# Designing a minibinder against Cardinium dITP/XTP pyrophosphatase

The target is dITP/XTP pyrophosphatase from Cardinium, possibly a single domain of it: METIAFVTSNALKLQDVKAILEDNVAFKFIHYDIALPELQASPDEISMNKCVTAATILQGPVVVEDTSLSCPSLNGLPGPYIKTFLAHIGLEGVARLLVSFPDKTAEARSTFAYTAGPNQPVKLFTGSMHGKIIMPHATNGVAGMHWGYIFQPDGHAVCYASLDKTKKNKISHRYKALIQLKDYLINNNVKK

The starting binder has 64 residues: MSEEIRFLLNNLRKLVKSYKEGKMKENAEPIIELAAKNLKKLIEKNKDKEGYKEYLKIMEDYRK

Computed backbone of the complex, before any changes:
């Protein structure tokens, strides 16, 4: 059984990711909480650089994940910087960036980057979910820093954060990217 | 010493050795320092005195 490091500072992602990736496969994922630098670059470059850094530190196979939230009215912003925007101006602050634009559409994109080790190629797996930015409902402070509270997926009447886990896993940008990663790992594991 | 701390110490030692031998590419120092910071935090959380002594020796070698 091959062990792959899943490197993230967001431990909440771990259970969902493991549930999808470890189902009926001979892979085990071990979490490492390392805050990897995100230098200004394209989303793909950010993901690739994080993957290389993690593989260098851990000297083995790694997976990293990045999420971006891109609005056409903002020419793709906040893009990969959505967490920084939320930290500085909050959910309502991000939603208010769109108040003067008729087009409230947005794309949530998840990118997983995998490498078999240091100095090995990096493979990218991406998934997208389309929707629109909405004003957050008044909630307690515990709910305040997840972009899912201001993103309404196409075909749904509520924000992403309000969908139950089963529905999220079926439509989410993360799920779409994870299926691709899982298929890649399965095809390469058979060859071992 | 836990299995995780031993693993990360060995990796840090290898990184420092590669760096001192001139075998690492650009951005070697930020990567080593990131690895060291995360390992130190784990060692302190586990109150691993033996691990801390090994960590300090590796970082002393790095700075020479």
């Amino acid at each position: 059984m091959e062990t792959i490091a899943f490197v993230t500072s967001n431990a909440l992602k771990l259970q969902d990711v493991k549930a999808i990736l470890e189902d009926n496969v001979a892979f085990k994922f071990i979490h490492y909480d390392i805050a990897l630098p995100e230098l200004q670059a394209s989303p793909d470059e950010i993901s690739m650089n994080k993957c290389v850094t993690a593989a260098t530190i851990l000297q083995g196979p790694v997976v990293v994940e990045d999420t971006s939230l891109s609005c056409p009215s903002l020419n793709g912003l906040p893009g990969p910087y959505i967490k920084t925007f939320l930290a500085h101006i909050g959910l309502e602050g991000v939603a208010r960036l769109l108040v003067s634009f008729p087009d409230k559409t947005a794309e949530a994109r998840s990118t997983f980057a995998y490498t078999a080790g240091p100095n090995q190629p990096v493979k990218l797996f991406t998934g997208s979910m389309h929707g629109k930015i909405i004003m957050p409902h008044a909630t307690n402070g515990v709910a305040g820093m997840h972009w899912g509270y201001i993103f309404q997926p196409d075909g749904h009447a509520v924000c992403y954060a309000s969908l139950d886990k089963t529905k999220k896993n079926k439509i989410s940008h993360r799920y779409k990217a994870l299926i691709q990663l899982k298929d890649y790992l399965i095809n390469n594991n058979v060859k071992k | 010493m836990s299995e995780e701390i031993r693993f990360l110490l060995n990796n840090l030692r290898k990184l420092v050795k590669s760096y001192k031998e001139g075998k690492m590419k650009e951005n070697a120092e930020p990567i080593i320092e990131l690895a060291a910071k995360n390992l130190k935090k784990l060692i302190e959380k586990n109150k691993d005195k033996e691990g801390y002594k090994e960590y300090l020796k590796i970082m002393e070698d790095y700075r020479k």

The target surface to keep in view combines strand residues T3, K28 and I30 to Y32, a loop from D33 to P37, and a helix bearing T53, T56, I57 and L58, followed by Q59. Every structure and binding outcome here is a prediction from a modelled interface, not a measurement.

Each trial mutates the incumbent, the best binder so far. Initially that is the starting sequence, which has no reliable placement on the target.

## Trial 1: E to V at position 4, L to M at 8, N to Y at 11

Problem: Do these first-helix mutations improve the predicted fit?

Solution: No, predicted binding worsens. The helix becomes more hydrophobic, but neither binder docks convincingly, so contacts cannot explain the loss.

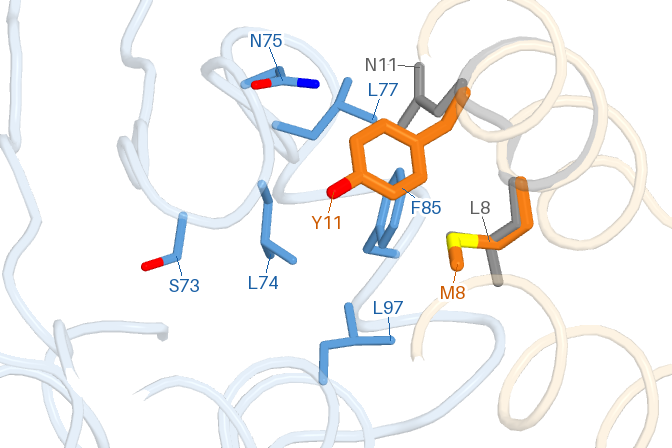
Binder positions 8 and 11, superposed near target L74, F85 and L97, with old side chains gray, new ones orange and target residues blue. Dashes in these pictures mark polar contacts in a single prediction; only those that persist from model to model count as bonds in the text.

## Trial 2: M to E at position 24, A to H at 35

Problem: Which is predicted to bind more tightly, this variant or the incumbent?

Solution: The incumbent. Adding charge to the binder's loop and bulk to its second helix leaves the placement uncertain.

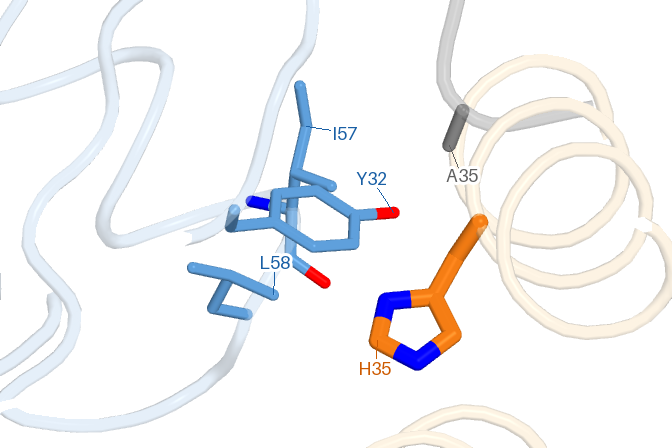
A to H at position 35, with target Y32, I57 and L58.

## Trial 3: K to L at position 25, I to Y at 31

Problem: Are these loop and second-helix mutations expected to increase affinity?

Solution: No, a decrease is expected. The binder loses a charge and gains an aromatic ring, without finding a dependable position.

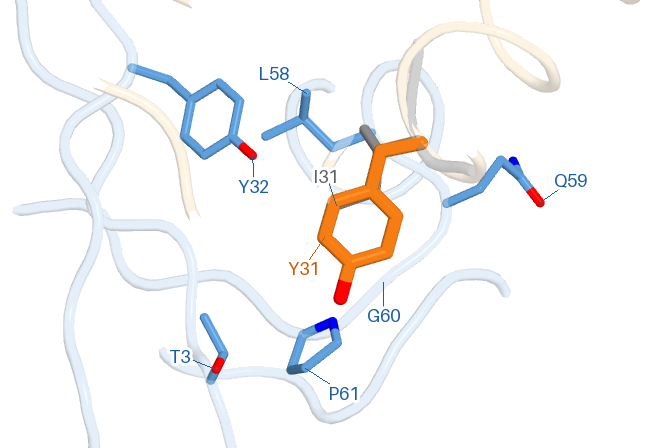
I to Y at position 31, superposed near target Y32, L58 and Q59.

## Trial 4: N to K at position 11, L to E at 15

Problem: Do opposite charges on the first helix improve modelled complementarity?

Solution: No, modelled binding worsens. The pair could attract along the helix, but no trustworthy target contacts emerge.

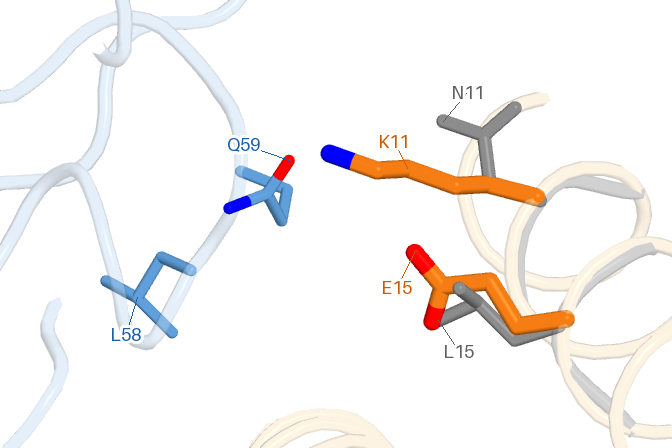
The mutations at 11 and 15, superposed near target L58 and Q59.

## Trial 5: N to L at position 11, M to Y at 24, N to Y at 38

Problem: Which should bind more tightly, this variant or the incumbent?

Solution: The incumbent, by prediction. Larger side chains on both helices and the loop leave docking unresolved.

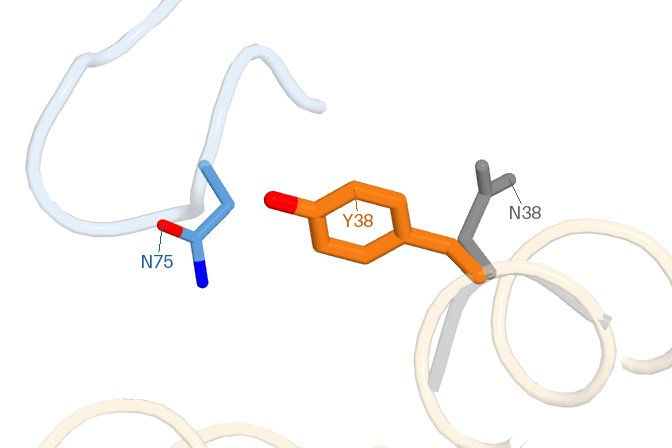
N to Y at position 38, superposed near target N75.

## Trial 6: I to R at position 31, L to W at 34

Problem: Are these second-helix mutations expected to raise affinity?

Solution: No, it is expected to fall. A long cation and a broad ring replace aliphatic groups, and no credible interface appears.

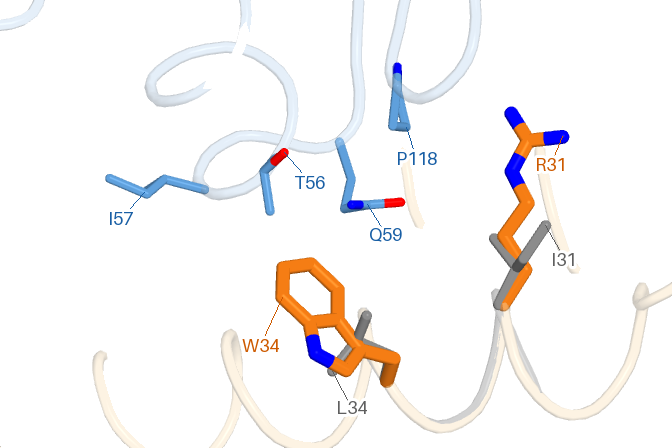
The mutations at 31 and 34, superposed near target T56, I57 and Q59.

## Trial 7: L to W at position 8, N to R at 11, N to Q at 38

Problem: Does enlarging these three helical side chains improve the computed fit?

Solution: No, computed binding worsens. The binder's position stays too uncertain to say why.

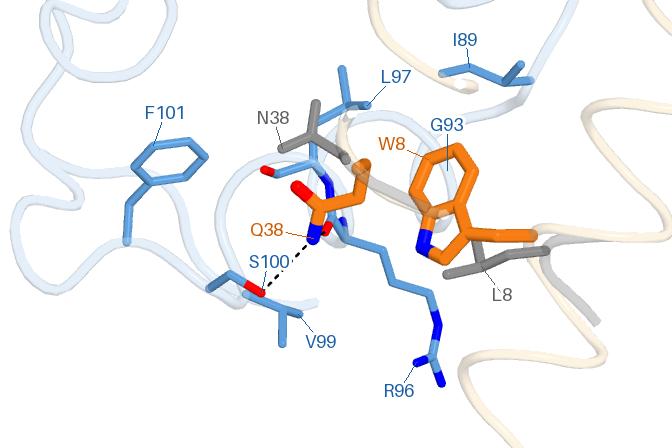
The mutations at 8 and 38, superposed near target I89, R96 and F101.

## Trial 8: F to M at position 7, L to V at 15, A to M at 35

Problem: Which has the stronger predicted binding, this variant or the incumbent?

Solution: The incumbent. Reshaping hydrophobic groups on both helices yields no settled complex.

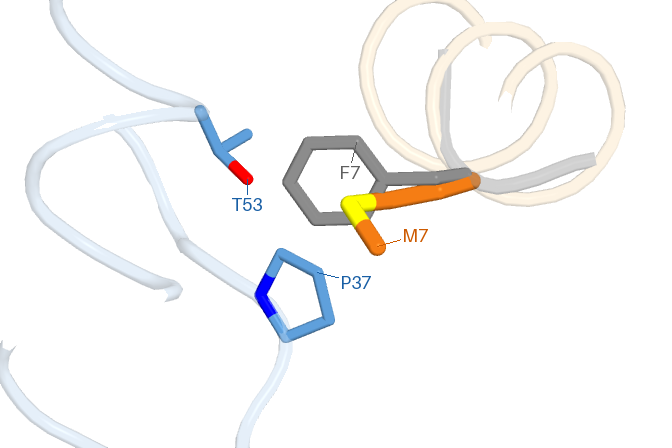
F to M at position 7, superposed near target P37 and T53.

## Trial 9: L to F at position 34

Problem: Is this second-helix ring expected to increase affinity?

Solution: No, a decrease is expected. The mutation acts alone, though there are no reliable contacts to explain its cost.

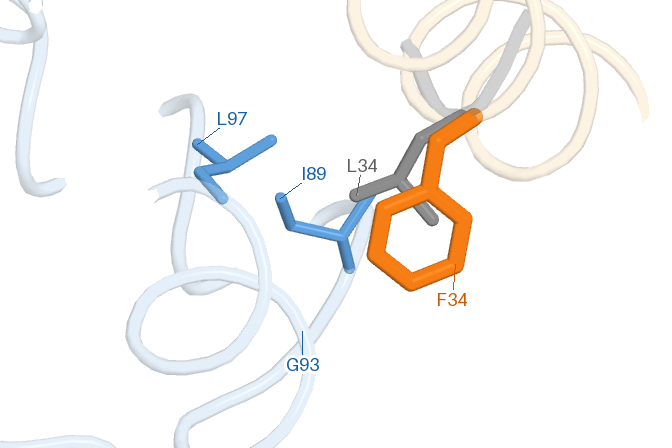
L to F at position 34, superposed near target I89, G93 and L97.

## Trial 10: R to K at position 13, N to E at 38

Problem: Do these mutations, one per helix, improve predicted complementarity?

Solution: Yes, predicted binding improves, and the binder now docks with confidence. Its E38 rests against target I34, while its K13 has no lasting target contact. That suggests E38 matters more, but neither is tested alone. Both carry forward.

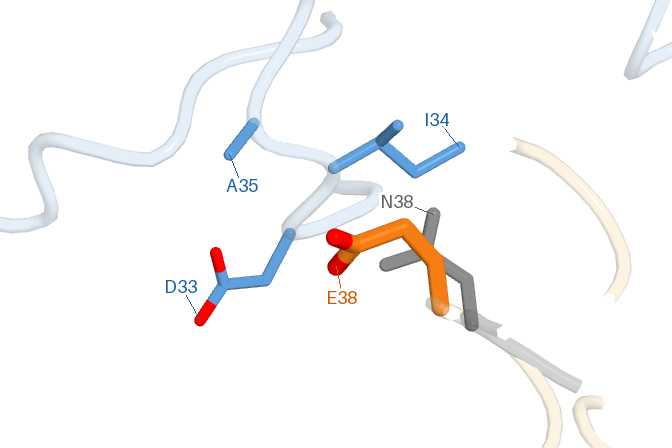
N to E at position 38, with target D33, I34 and A35.

## Trial 11: N to A at position 11, I to Y at 31

Problem: Which is modelled to bind more tightly, this variant or the incumbent?

Solution: The variant, which becomes the incumbent. Binder N11 hydrogen-bonds to the backbone of target L58; A11 instead nestles against L58 and Q59. Binder I31 touches target T56, and the larger Y31 also reaches T53. A small group on one helix and a broad ring on the other may seat the binder better.

Elsewhere, binder E3 gains a salt bridge to target K28, E4 a backbone hydrogen bond to target Y32, and F7 contact with target T3. Binder L34 and A35 lose target P37 and I57, respectively. Y31 also appears in trial 3, so its value may depend on the surrounding sequence.

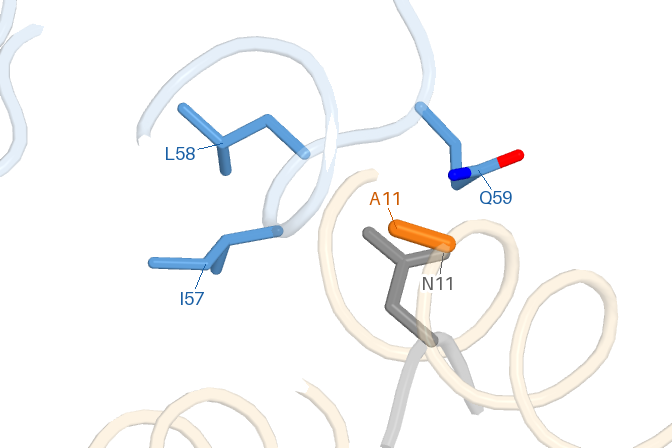
N to A at position 11, with target I57, L58 and Q59.

## Trial 12: E to Q at position 4

Problem: Is neutralizing this first-helix residue expected to increase affinity?

Solution: Yes, an increase is expected, and Q4 is kept. Like E4, it lies against target I30 and Y32 and bonds to Y32 through its own backbone. It adds a hydrogen bond to the backbone of target H31, plausibly because an amide can donate where a carboxylate cannot. Binder E38 also gains packing and a hydrogen bond at target D33.

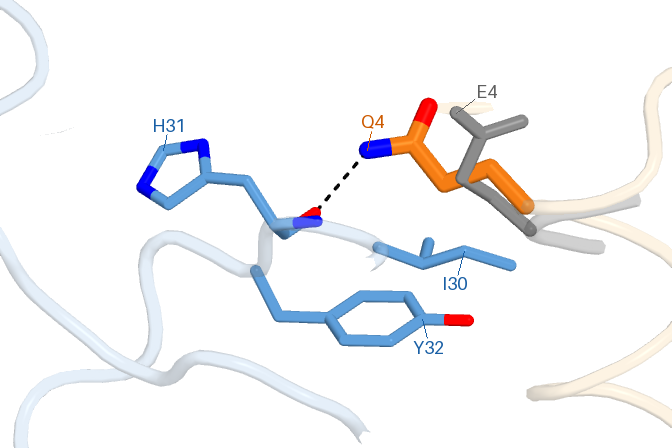
E to Q at position 4, with target I30, H31 and Y32.

## Trial 13: L to T at position 15, L to I at 34, K to I at 41

Problem: Do these branched side chains improve the modelled fit?

Solution: No, modelled binding worsens sharply, and docking becomes unreliable. In the incumbent, L15 covers target I57 and Q59, L34 meets target I34 and I57, and K41 only grazes target D33. Disturbing both leucines around I57 may be responsible, though no mutation is isolated.

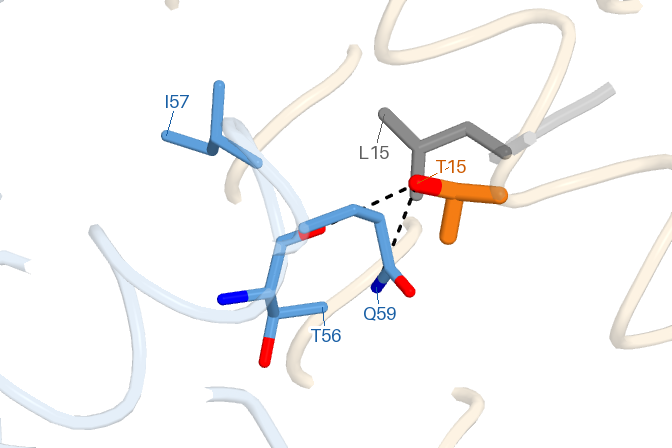
L to T at position 15, with target T56, I57 and Q59.

## Trial 14: E to K at position 3, A to I at 11, E to N at 38

Problem: Which is predicted to hold the target more tightly, this variant or the incumbent?

Solution: The incumbent, by a wide margin; the variant has no dependable placement. K3 puts a positive charge where E3 pairs with target K28. I11 may crowd target L58, and N38 shortens a side chain that spans target Y32 to I34. Any of these could contribute.

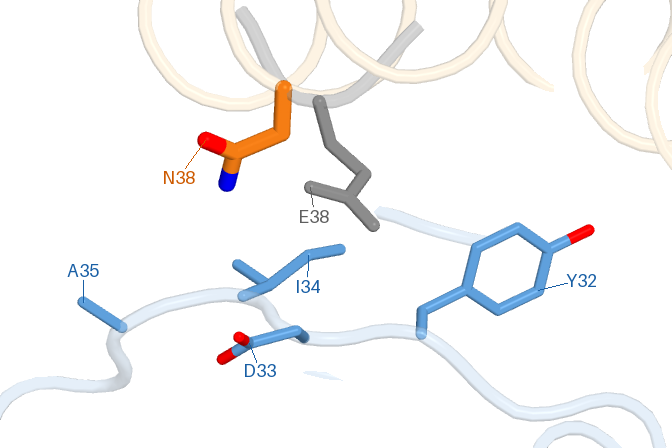
E to N at position 38, superposed near target Y32, D33 and I34.

## Trial 15: F to H at position 7, L to M at 34, K to R at 40

Problem: Are these three helical mutations expected to increase affinity?

Solution: Yes, an increase is expected, and all three carry forward. Binder F7 contacts target T3 and Y32; H7 contacts I30 and Y32 and hydrogen-bonds to Y32, so a polar ring may suit this spot. M34 keeps target I57 but loses target I34. Neither K40 nor R40 touches the target consistently.

The backbone of binder L8 now bonds to target Y32, and binder K41 to the backbone of target D33. Binder A11 and E38 lose packing against target Q59 and D33, respectively. Credit belongs to the combination.

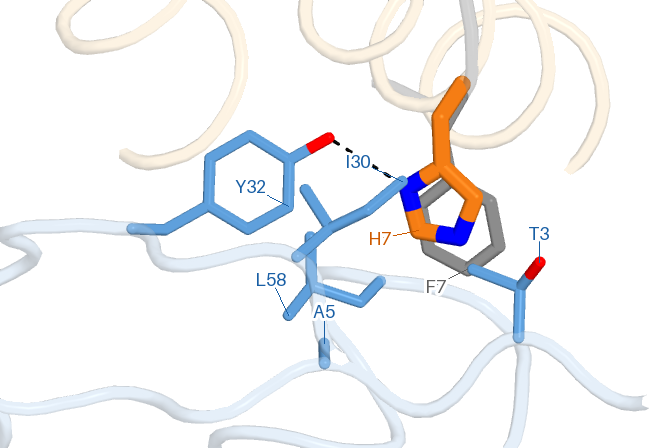
F to H at position 7, with target T3, I30 and Y32.

## Trial 16: K to M at position 25, L to V at 42

Problem: Do these loop and second-helix mutations improve computed complementarity?

Solution: No, computed binding worsens greatly, and the placement becomes uncertain. Binder K25 merely brushes target N119, whereas L42 leans on target Y32. The shorter valine may fall short of that ring, though M25 could also matter.

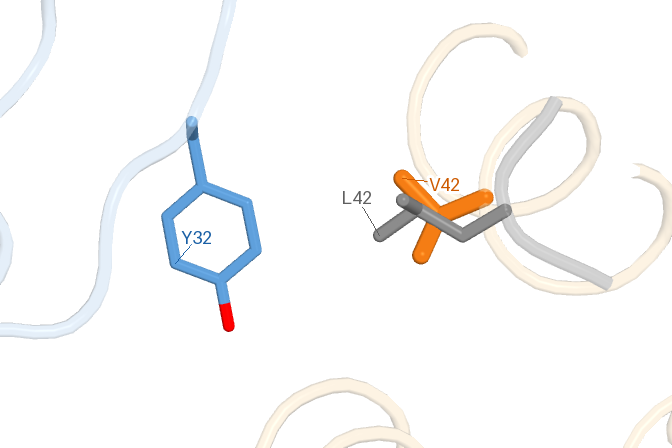
L to V at position 42, superposed near target Y32.

## What the target asks of a binder

The best design comes from trial 15, with a confidently modelled interface and far better predicted binding than the start: MSEQIRHLLNALKKLVKSYKEGKMKENAEPYIEMAAKELRKLIEKNKDKEGYKEYLKIMEDYRK

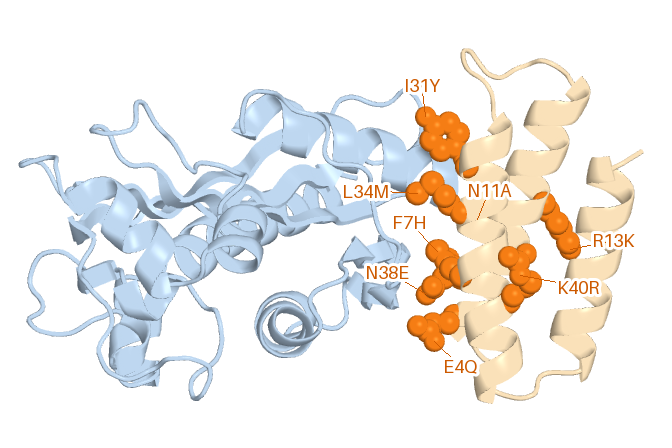
The final complex, with the target pale blue, the binder pale orange and side chains differing from the start as orange spheres.

The predictions favor surrounding target Y32 with both helices, using binder Q4, H7, L8, E38 and L42. They favor hydrogen-bonding side chains along that stretch: an amide at 4 for the target's H31 backbone, a polar ring at 7 for Y32, and E38 and K41 for the D33 backbone. An acid at 3 complements target K28.

Around target I57, they favor nonpolar packing from binder L15, M34 and the ring of Y31, with a small A11 against target L58 and binder K14 beside target Q59.

They argue against reversing the charge at 3, adding bulk at 11, or shortening 15, 38 or 42, although each warning comes from mutations tested in combination.